Scientist: A tyrosine sits among leucines and glutamates on a helical face of our target, the flagellar secretion chaperone FliS from Cellvibrionaceae. The design facing it is a 67-residue minibinder.

The target sequence: MKSYDTKKAASQYRQLGLQGQVADASPHRLIQLLFEGVLQRLDAALAAGERKDIATTGEQLGRAIAIIEGLRDSLNLEAGEIAGQLDSLYEYCAIALLNANRNQNGDQIREVRQLVSVLKSGWDGIAPIENT

The starting binder: MSERERWRRRLEEAVREALRERGPGLSEEEKERKVEIFLIAFDYAAYLPGGNFPLAYNPLMAAVRFL

Structure prediction before any mutation:
């Protein structure tokens, strides 16, 4: 059973202003694009933080949080325990990024980046072989 | 004990040790929350067919450095 809802994922991808019409994108690909978006925003935030550009850091973290909330809204919470666990993880990440921005704490950004990269890595490994 | 459980326990121990060293201002509830989150990420990533536990474990251990 899939932890994400295909219809919700497509809606969130479009609402977040991510580029391209993804007419034939699989549900799996849509979630990959959201993960890639988060990672890009976090990397941009880290780079801005290194040059002490507080405004850009906050802008990029805000965009990352919005995508994370899109991932949360894409969850199929009726799919069982895993969807609820992912929801908790996304909530943690969003709060951690809010705190990272308030405290100008690059380490919290790096922590979230690694957590999201682990999720993406697991997601990337599933779709070509596993839809059971 | 399964291989998954061994890797999971190893990660949990590393997270808890890092929090003892670098999280003195965190409540016990906050520390338990961080442990829970890391284990959720591991459990999800380790779902891969064939049990790719190092692929889940190694990036999470990198994240431990930022606790």

How do they meet?

Colleague: All the structures and binding effects here are computed, not measured. The binder's second helix lies across that tyrosine, Y92, and the target's L86, L89, L115 and L119. Its third helix covers the target from D107 to V118. Each mutant is compared with the reference, meaning the best design so far.

Scientist: Gain, loss or no change from I37Q?

Colleague: A large predicted loss. In the reference, I37 on the binder's second helix rests against the target's L89, Y92 and L115. With glutamine there, no reliable bound arrangement emerges. The swap probably spoils a close nonpolar fit, and burying an amide is costly unless it finds hydrogen-bonding partners.

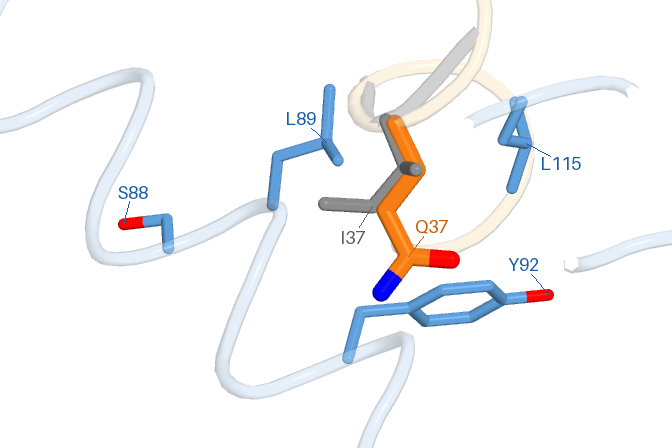
I37Q laid onto the reference pose, with the old side chain gray, the new one orange, and target residues S88, L89, Y92 and L115 blue. Throughout, dashed lines are the polar contacts of just the one model drawn; the text counts only contacts that most of the models share.

Scientist: Rate I37M: helps, hurts, or neutral?

Colleague: Neutral, by prediction, so I37 stays. Methionine still touches the target's L89 and Y92 but exchanges L115 for S88, while binder F66 loses contact with target E111. A flexible, nonpolar side chain seems able to adapt to this space without improving on isoleucine.

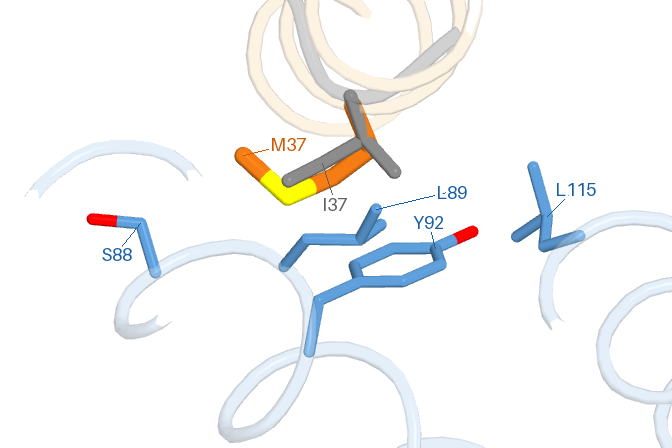
I37M beside target residues S88, L89, Y92 and L115.

Scientist: How does the F66E mutant bind compared with the reference?

Colleague: It is predicted to bind far more weakly. F66, on the binder's third helix, lies against the target's D107, R110 and E111, and the mutant cannot be placed with confidence. Charged residues have carbon stems on which a ring can rest. Glutamate likely gives up that packing while bringing negative charge toward D107 and E111.

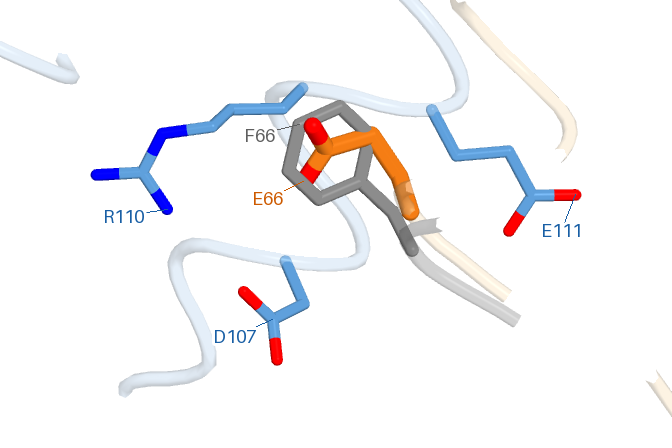
F66E with target residues D107, R110 and E111.

Scientist: Is I37N a gain, a loss or no change?

Colleague: A large loss in predicted binding. Isoleucine's contacts with the target's L89, Y92 and L115 give way to an uncertain complex. Asparagine is polar like glutamine, and shorter, so it is presumably another poor fit for this greasy patch.

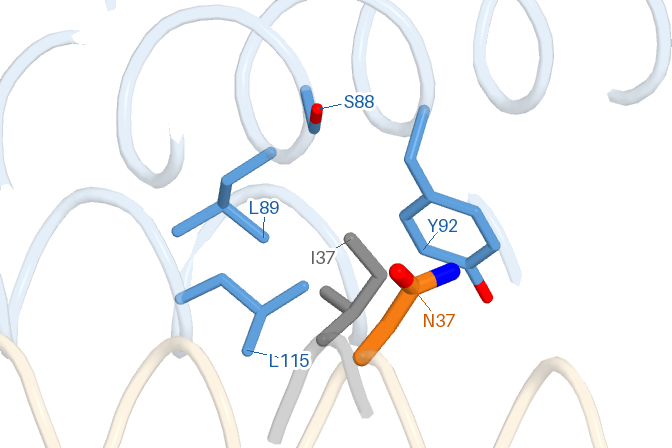
I37N with target residues S88, L89, Y92 and L115.

Scientist: Does Y44E help, hurt, or make no difference?

Colleague: It hurts badly in the prediction. Y44, on the binder's second helix, leans on the target's I82, L86 and L119, whereas the mutant has no convincing docked position. The likely cost is placing a charge among hydrocarbon side chains, which cannot replace the water it sheds.

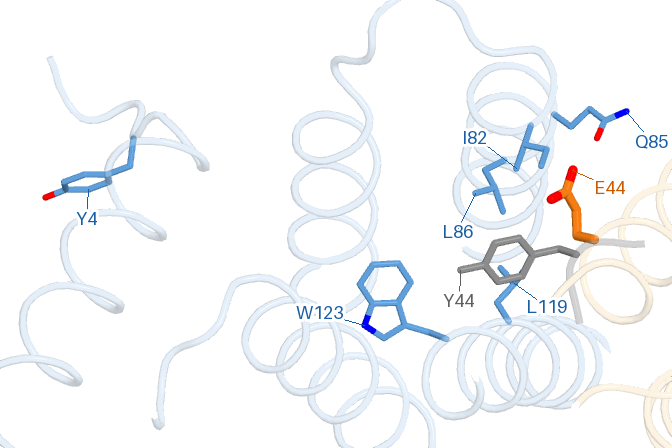
Y44E among target residues Y4, I82, Q85, L86, L119 and W123.

Scientist: Describe how F66D binds relative to the reference.

Colleague: Much more weakly, as modelled. The ring that covered the target's D107, R110 and E111 is gone, and no trustworthy pose remains. Aspartate and glutamate fare alike despite their different lengths. Both remove the ring and add a negative charge, so we cannot separate lost packing from repulsion.

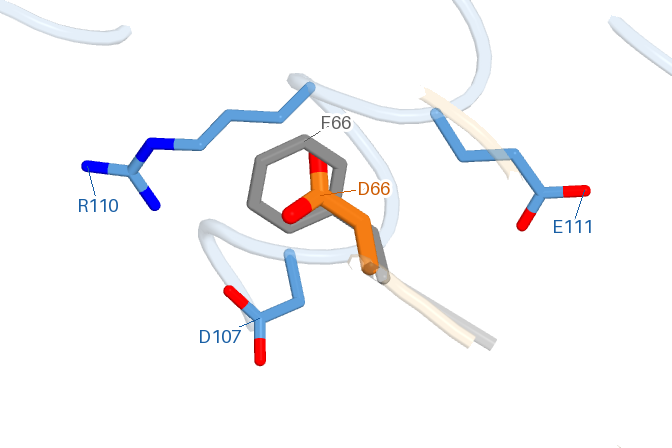
F66D laid onto the reference pose, near target residues D107, R110 and E111.

Scientist: Gain, loss or no change from P59V?

Colleague: A predicted loss. P59, on the binder's third helix, touches the target's V118. Valine keeps that contact and adds a backbone hydrogen bond to target Q114, but binder F66 slips off target E111. The branched side chain may nudge the helix out of place, at a cost the new bond does not repay.

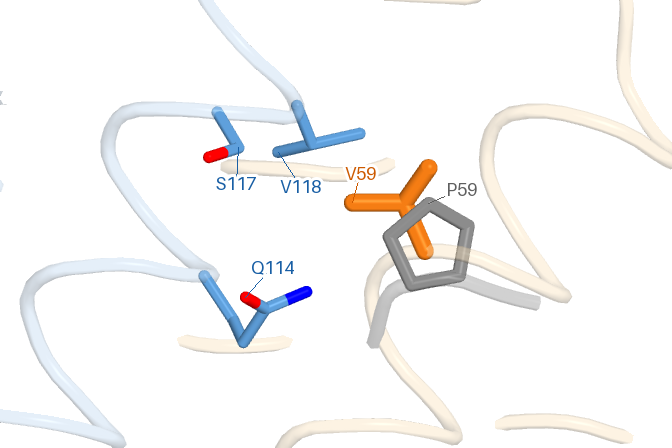
P59V beside target residues Q114, S117 and V118.

Scientist: How would you rate R33Q?

Colleague: It hurts predicted binding. R33, on the binder's second helix, forms a salt bridge with the target's E91 and lies against its Y92. Glutamine retains only the tyrosine contact. Being shorter and uncharged, it cannot form the ion pair, which plausibly explains the decline.

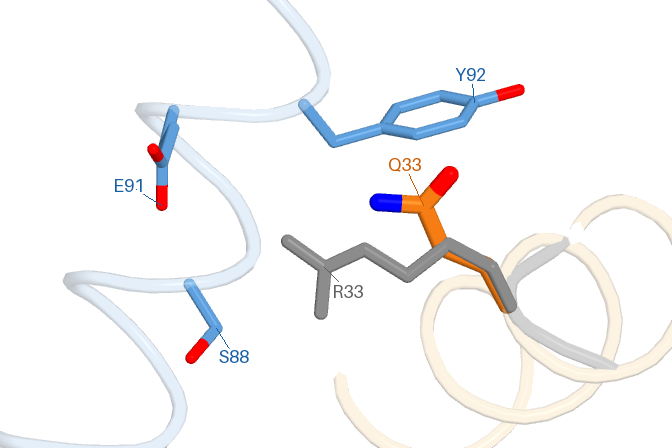
R33Q with target residues S88, E91 and Y92.

Scientist: How does the I37F mutant compare with the reference?

Colleague: It is expected to bind far more weakly. Where isoleucine nestles among the target's L89, Y92 and L115, phenylalanine yields no dependable complex. Being hydrophobic is apparently not enough, and a broad, rigid ring may be more than the space can hold.

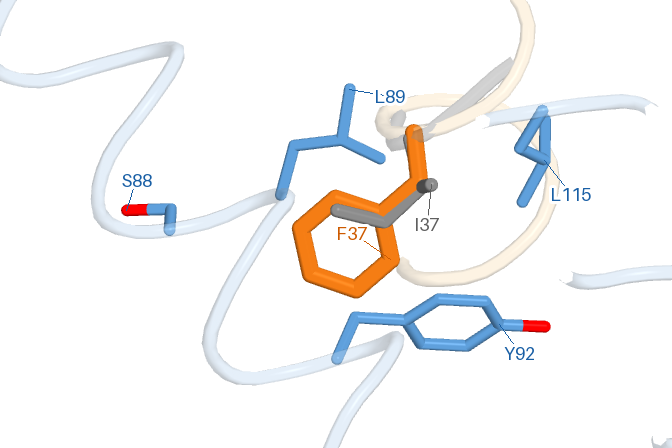
I37F among target residues S88, L89, Y92 and L115.

Scientist: And I37L: gain, loss or no change?

Colleague: A large computed loss. The mutant has no well-defined pose, so contacts cannot show why. Leucine matches isoleucine in size but branches one carbon farther out, which suggests that the target's L89, Y92 and L115 select for shape. Unbranched methionine may bend to fit where leucine cannot.

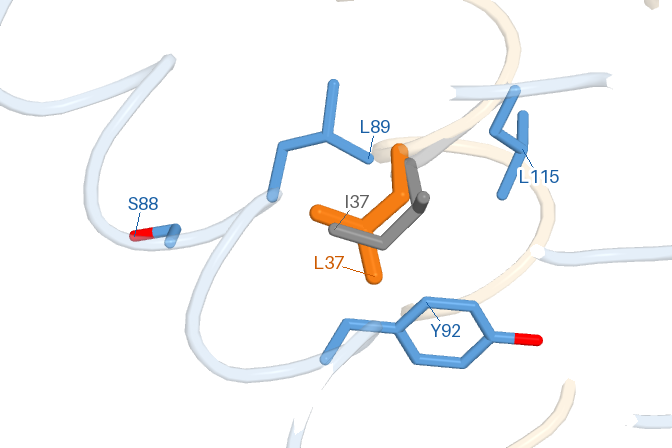
I37L beside target residues S88, L89, Y92 and L115.

Scientist: Rate L60I: helps, hurts, or neutral?

Colleague: It is predicted to hurt severely. L60, on the binder's third helix, sits against the target's V118, and the mutant's placement is unreliable. Moving the branch next to the backbone could disturb that fit or the helix itself. The starting design is still the reference.

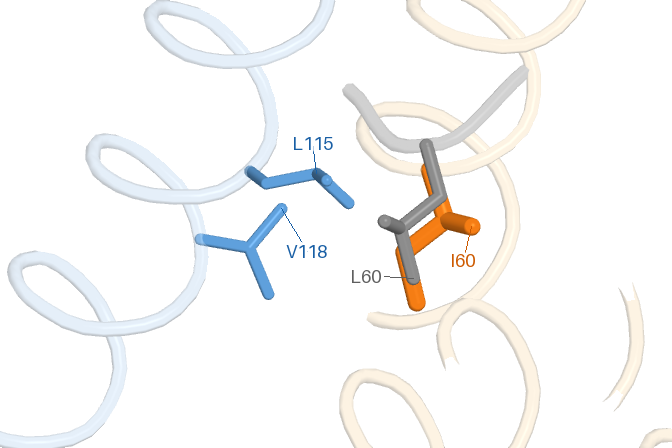
L60I with target residues L115 and V118.

Scientist: Describe how F38Q binds compared with the reference.

Colleague: It is predicted to bind more tightly, and becomes the new reference. F38, on the binder's second helix, presses on the target's E111 and L115. Glutamine only grazes them, while binder L67 gains contact with E111. A polar group may suit the neighbourhood of that glutamate, or the binder's end may settle better, but the contacts leave the cause open.

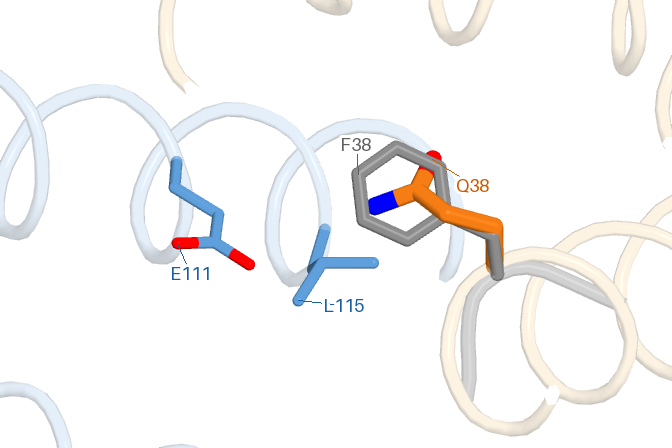
F38Q beside target residues E111 and L115.

Scientist: Gain, loss or no change from P49F?

Colleague: A large predicted gain, carried forward with F38Q. P49, at the end of the binder's second helix, hardly reaches the target's G122. Phenylalanine lies across both S121 and G122, although binder Y44 loses contact with target L119. Glycine has no side chain, so it probably leaves a shallow hollow where a ring can lie close to the helix. Removing proline may also relax the binder's backbone.

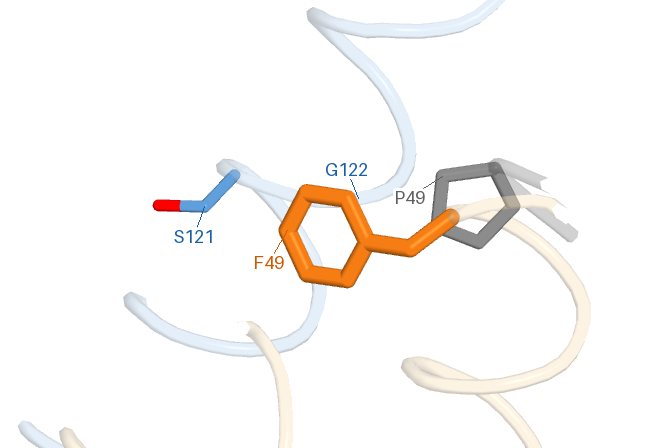
P49F with target residues S121 and G122.

Scientist: Does Y44V help, hurt, or leave things unchanged?

Colleague: It helps in the prediction and joins the reference. Before the swap, Y44 hydrogen-bonds to the target's S3 and touches its I82 and L86. Valine instead meets the target's Q85, L86, L89 and L119. Binder A41 also reaches target L89, while binder K34 stops packing against target Y92. A compact nonpolar residue seems to let the helix seat more closely. Taken with Y44E, this suggests the position needs hydrophobic character more than a ring.

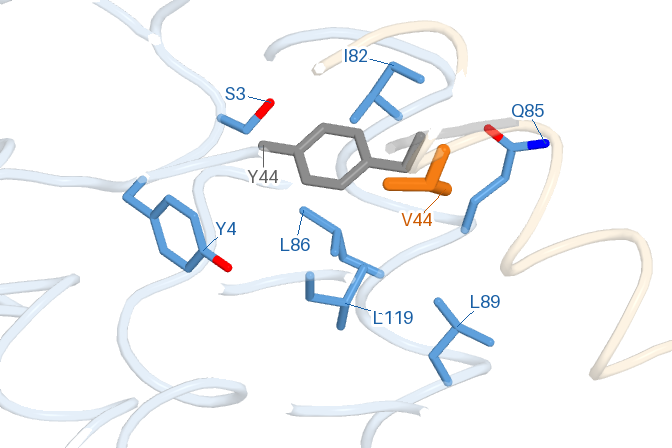
Y44V among target residues S3, Y4, I82, Q85, L86, L89 and L119.

Scientist: How does P59A bind relative to that reference?

Colleague: About equally well by prediction, so proline stays. Here P59 has a backbone hydrogen bond to the target's Q114 as well as contact with its V118, and alanine keeps only the latter. Valine made that bond in an earlier design yet fared worse, so modest bulk probably matters more than the bond does.

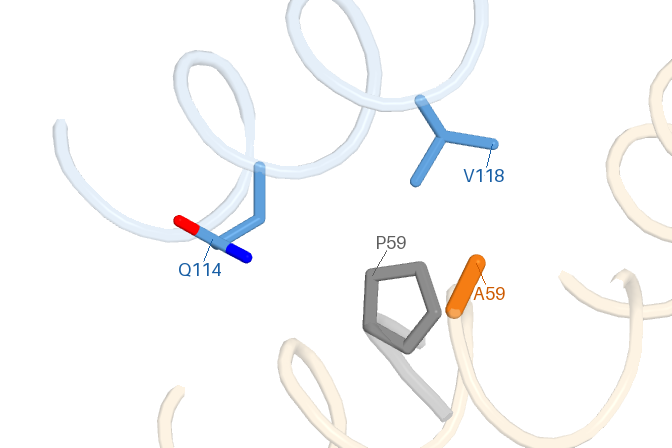
P59A beside target residues Q114 and V118.

Scientist: Is Q38Y a gain, a loss or no change?

Colleague: Essentially no predicted change, and Q38 is kept. Glutamine just brushes the target's E111 and L115, whereas tyrosine packs against both and hydrogen-bonds to E111. Its neighbours trade partners on the target. Binder R33 leaves Y92 for a salt bridge with E91, binder K34 gives up its salt bridge with E111 and packs against Y92, and binder I37 shifts from L89 to S88. These exchanges may cancel out. A ring is evidently tolerated here, perhaps because this one has a polar tip.

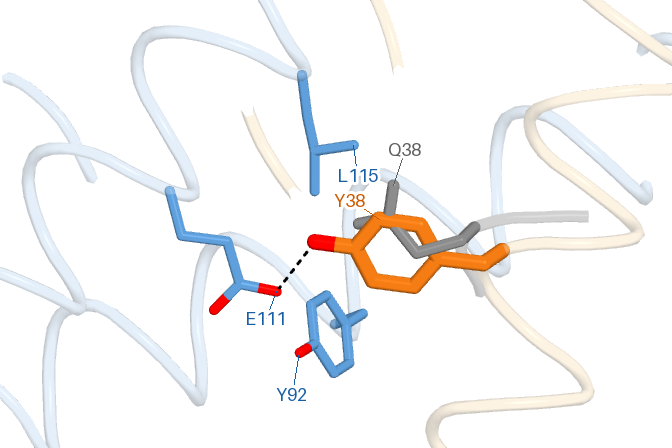
Q38Y with target residues Y92, E111 and L115.

Scientist: Rate D43A: helps, hurts, or neutral?

Colleague: It hurts greatly as modelled, so D43 stays. This residue on the binder's second helix only skims the target's Q85, yet the mutant has no credible bound pose. The interface contacts do not explain that. Aspartate might support the binder's own structure, but that is conjecture.

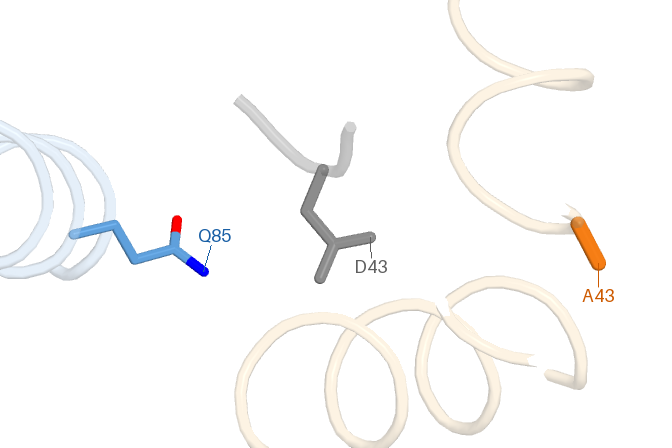
D43A laid onto the reference pose, near target residue Q85.

Scientist: Which design comes out best overall?

Colleague: The F38Q/Y44V/P49F mutant, which has a confidently modelled interface and is predicted to bind far better than the start.

Its sequence: MSERERWRRRLEEAVREALRERGPGLSEEEKERKVEIQLIAFDVAAYLFGGNFPLAYNPLMAAVRFL

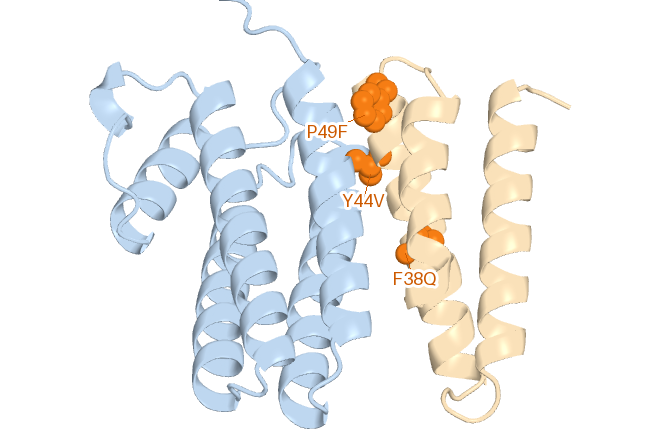
The whole final complex, with the target pale blue, the binder pale orange, and the side chains changed by F38Q/Y44V/P49F as orange spheres.

Scientist: So what does this target want from a binder?

Colleague: The predictions favor well-fitted nonpolar side chains along the binder's second helix. That means isoleucine or methionine at 37 against the target's L89 and Y92, compact valine at 44 among its leucines, and phenylalanine at 49 over its S121 and G122. On the third helix, they favor proline or alanine at 59 and leucine at 60 against target V118, with phenylalanine at 66 over target D107 and R110.

Among the binder's polar positions, they prefer glutamine to phenylalanine at 38, with tyrosine doing about as well as glutamine. They also favor keeping D43 and R33, although the arginine's salt bridge is absent from the final model. The swaps to avoid are acids at 44 or 66, amides or phenylalanine at 37, valine at 59, and exchanges between leucine and isoleucine at 37 or 60, where shape appears to matter as much as hydrophobicity.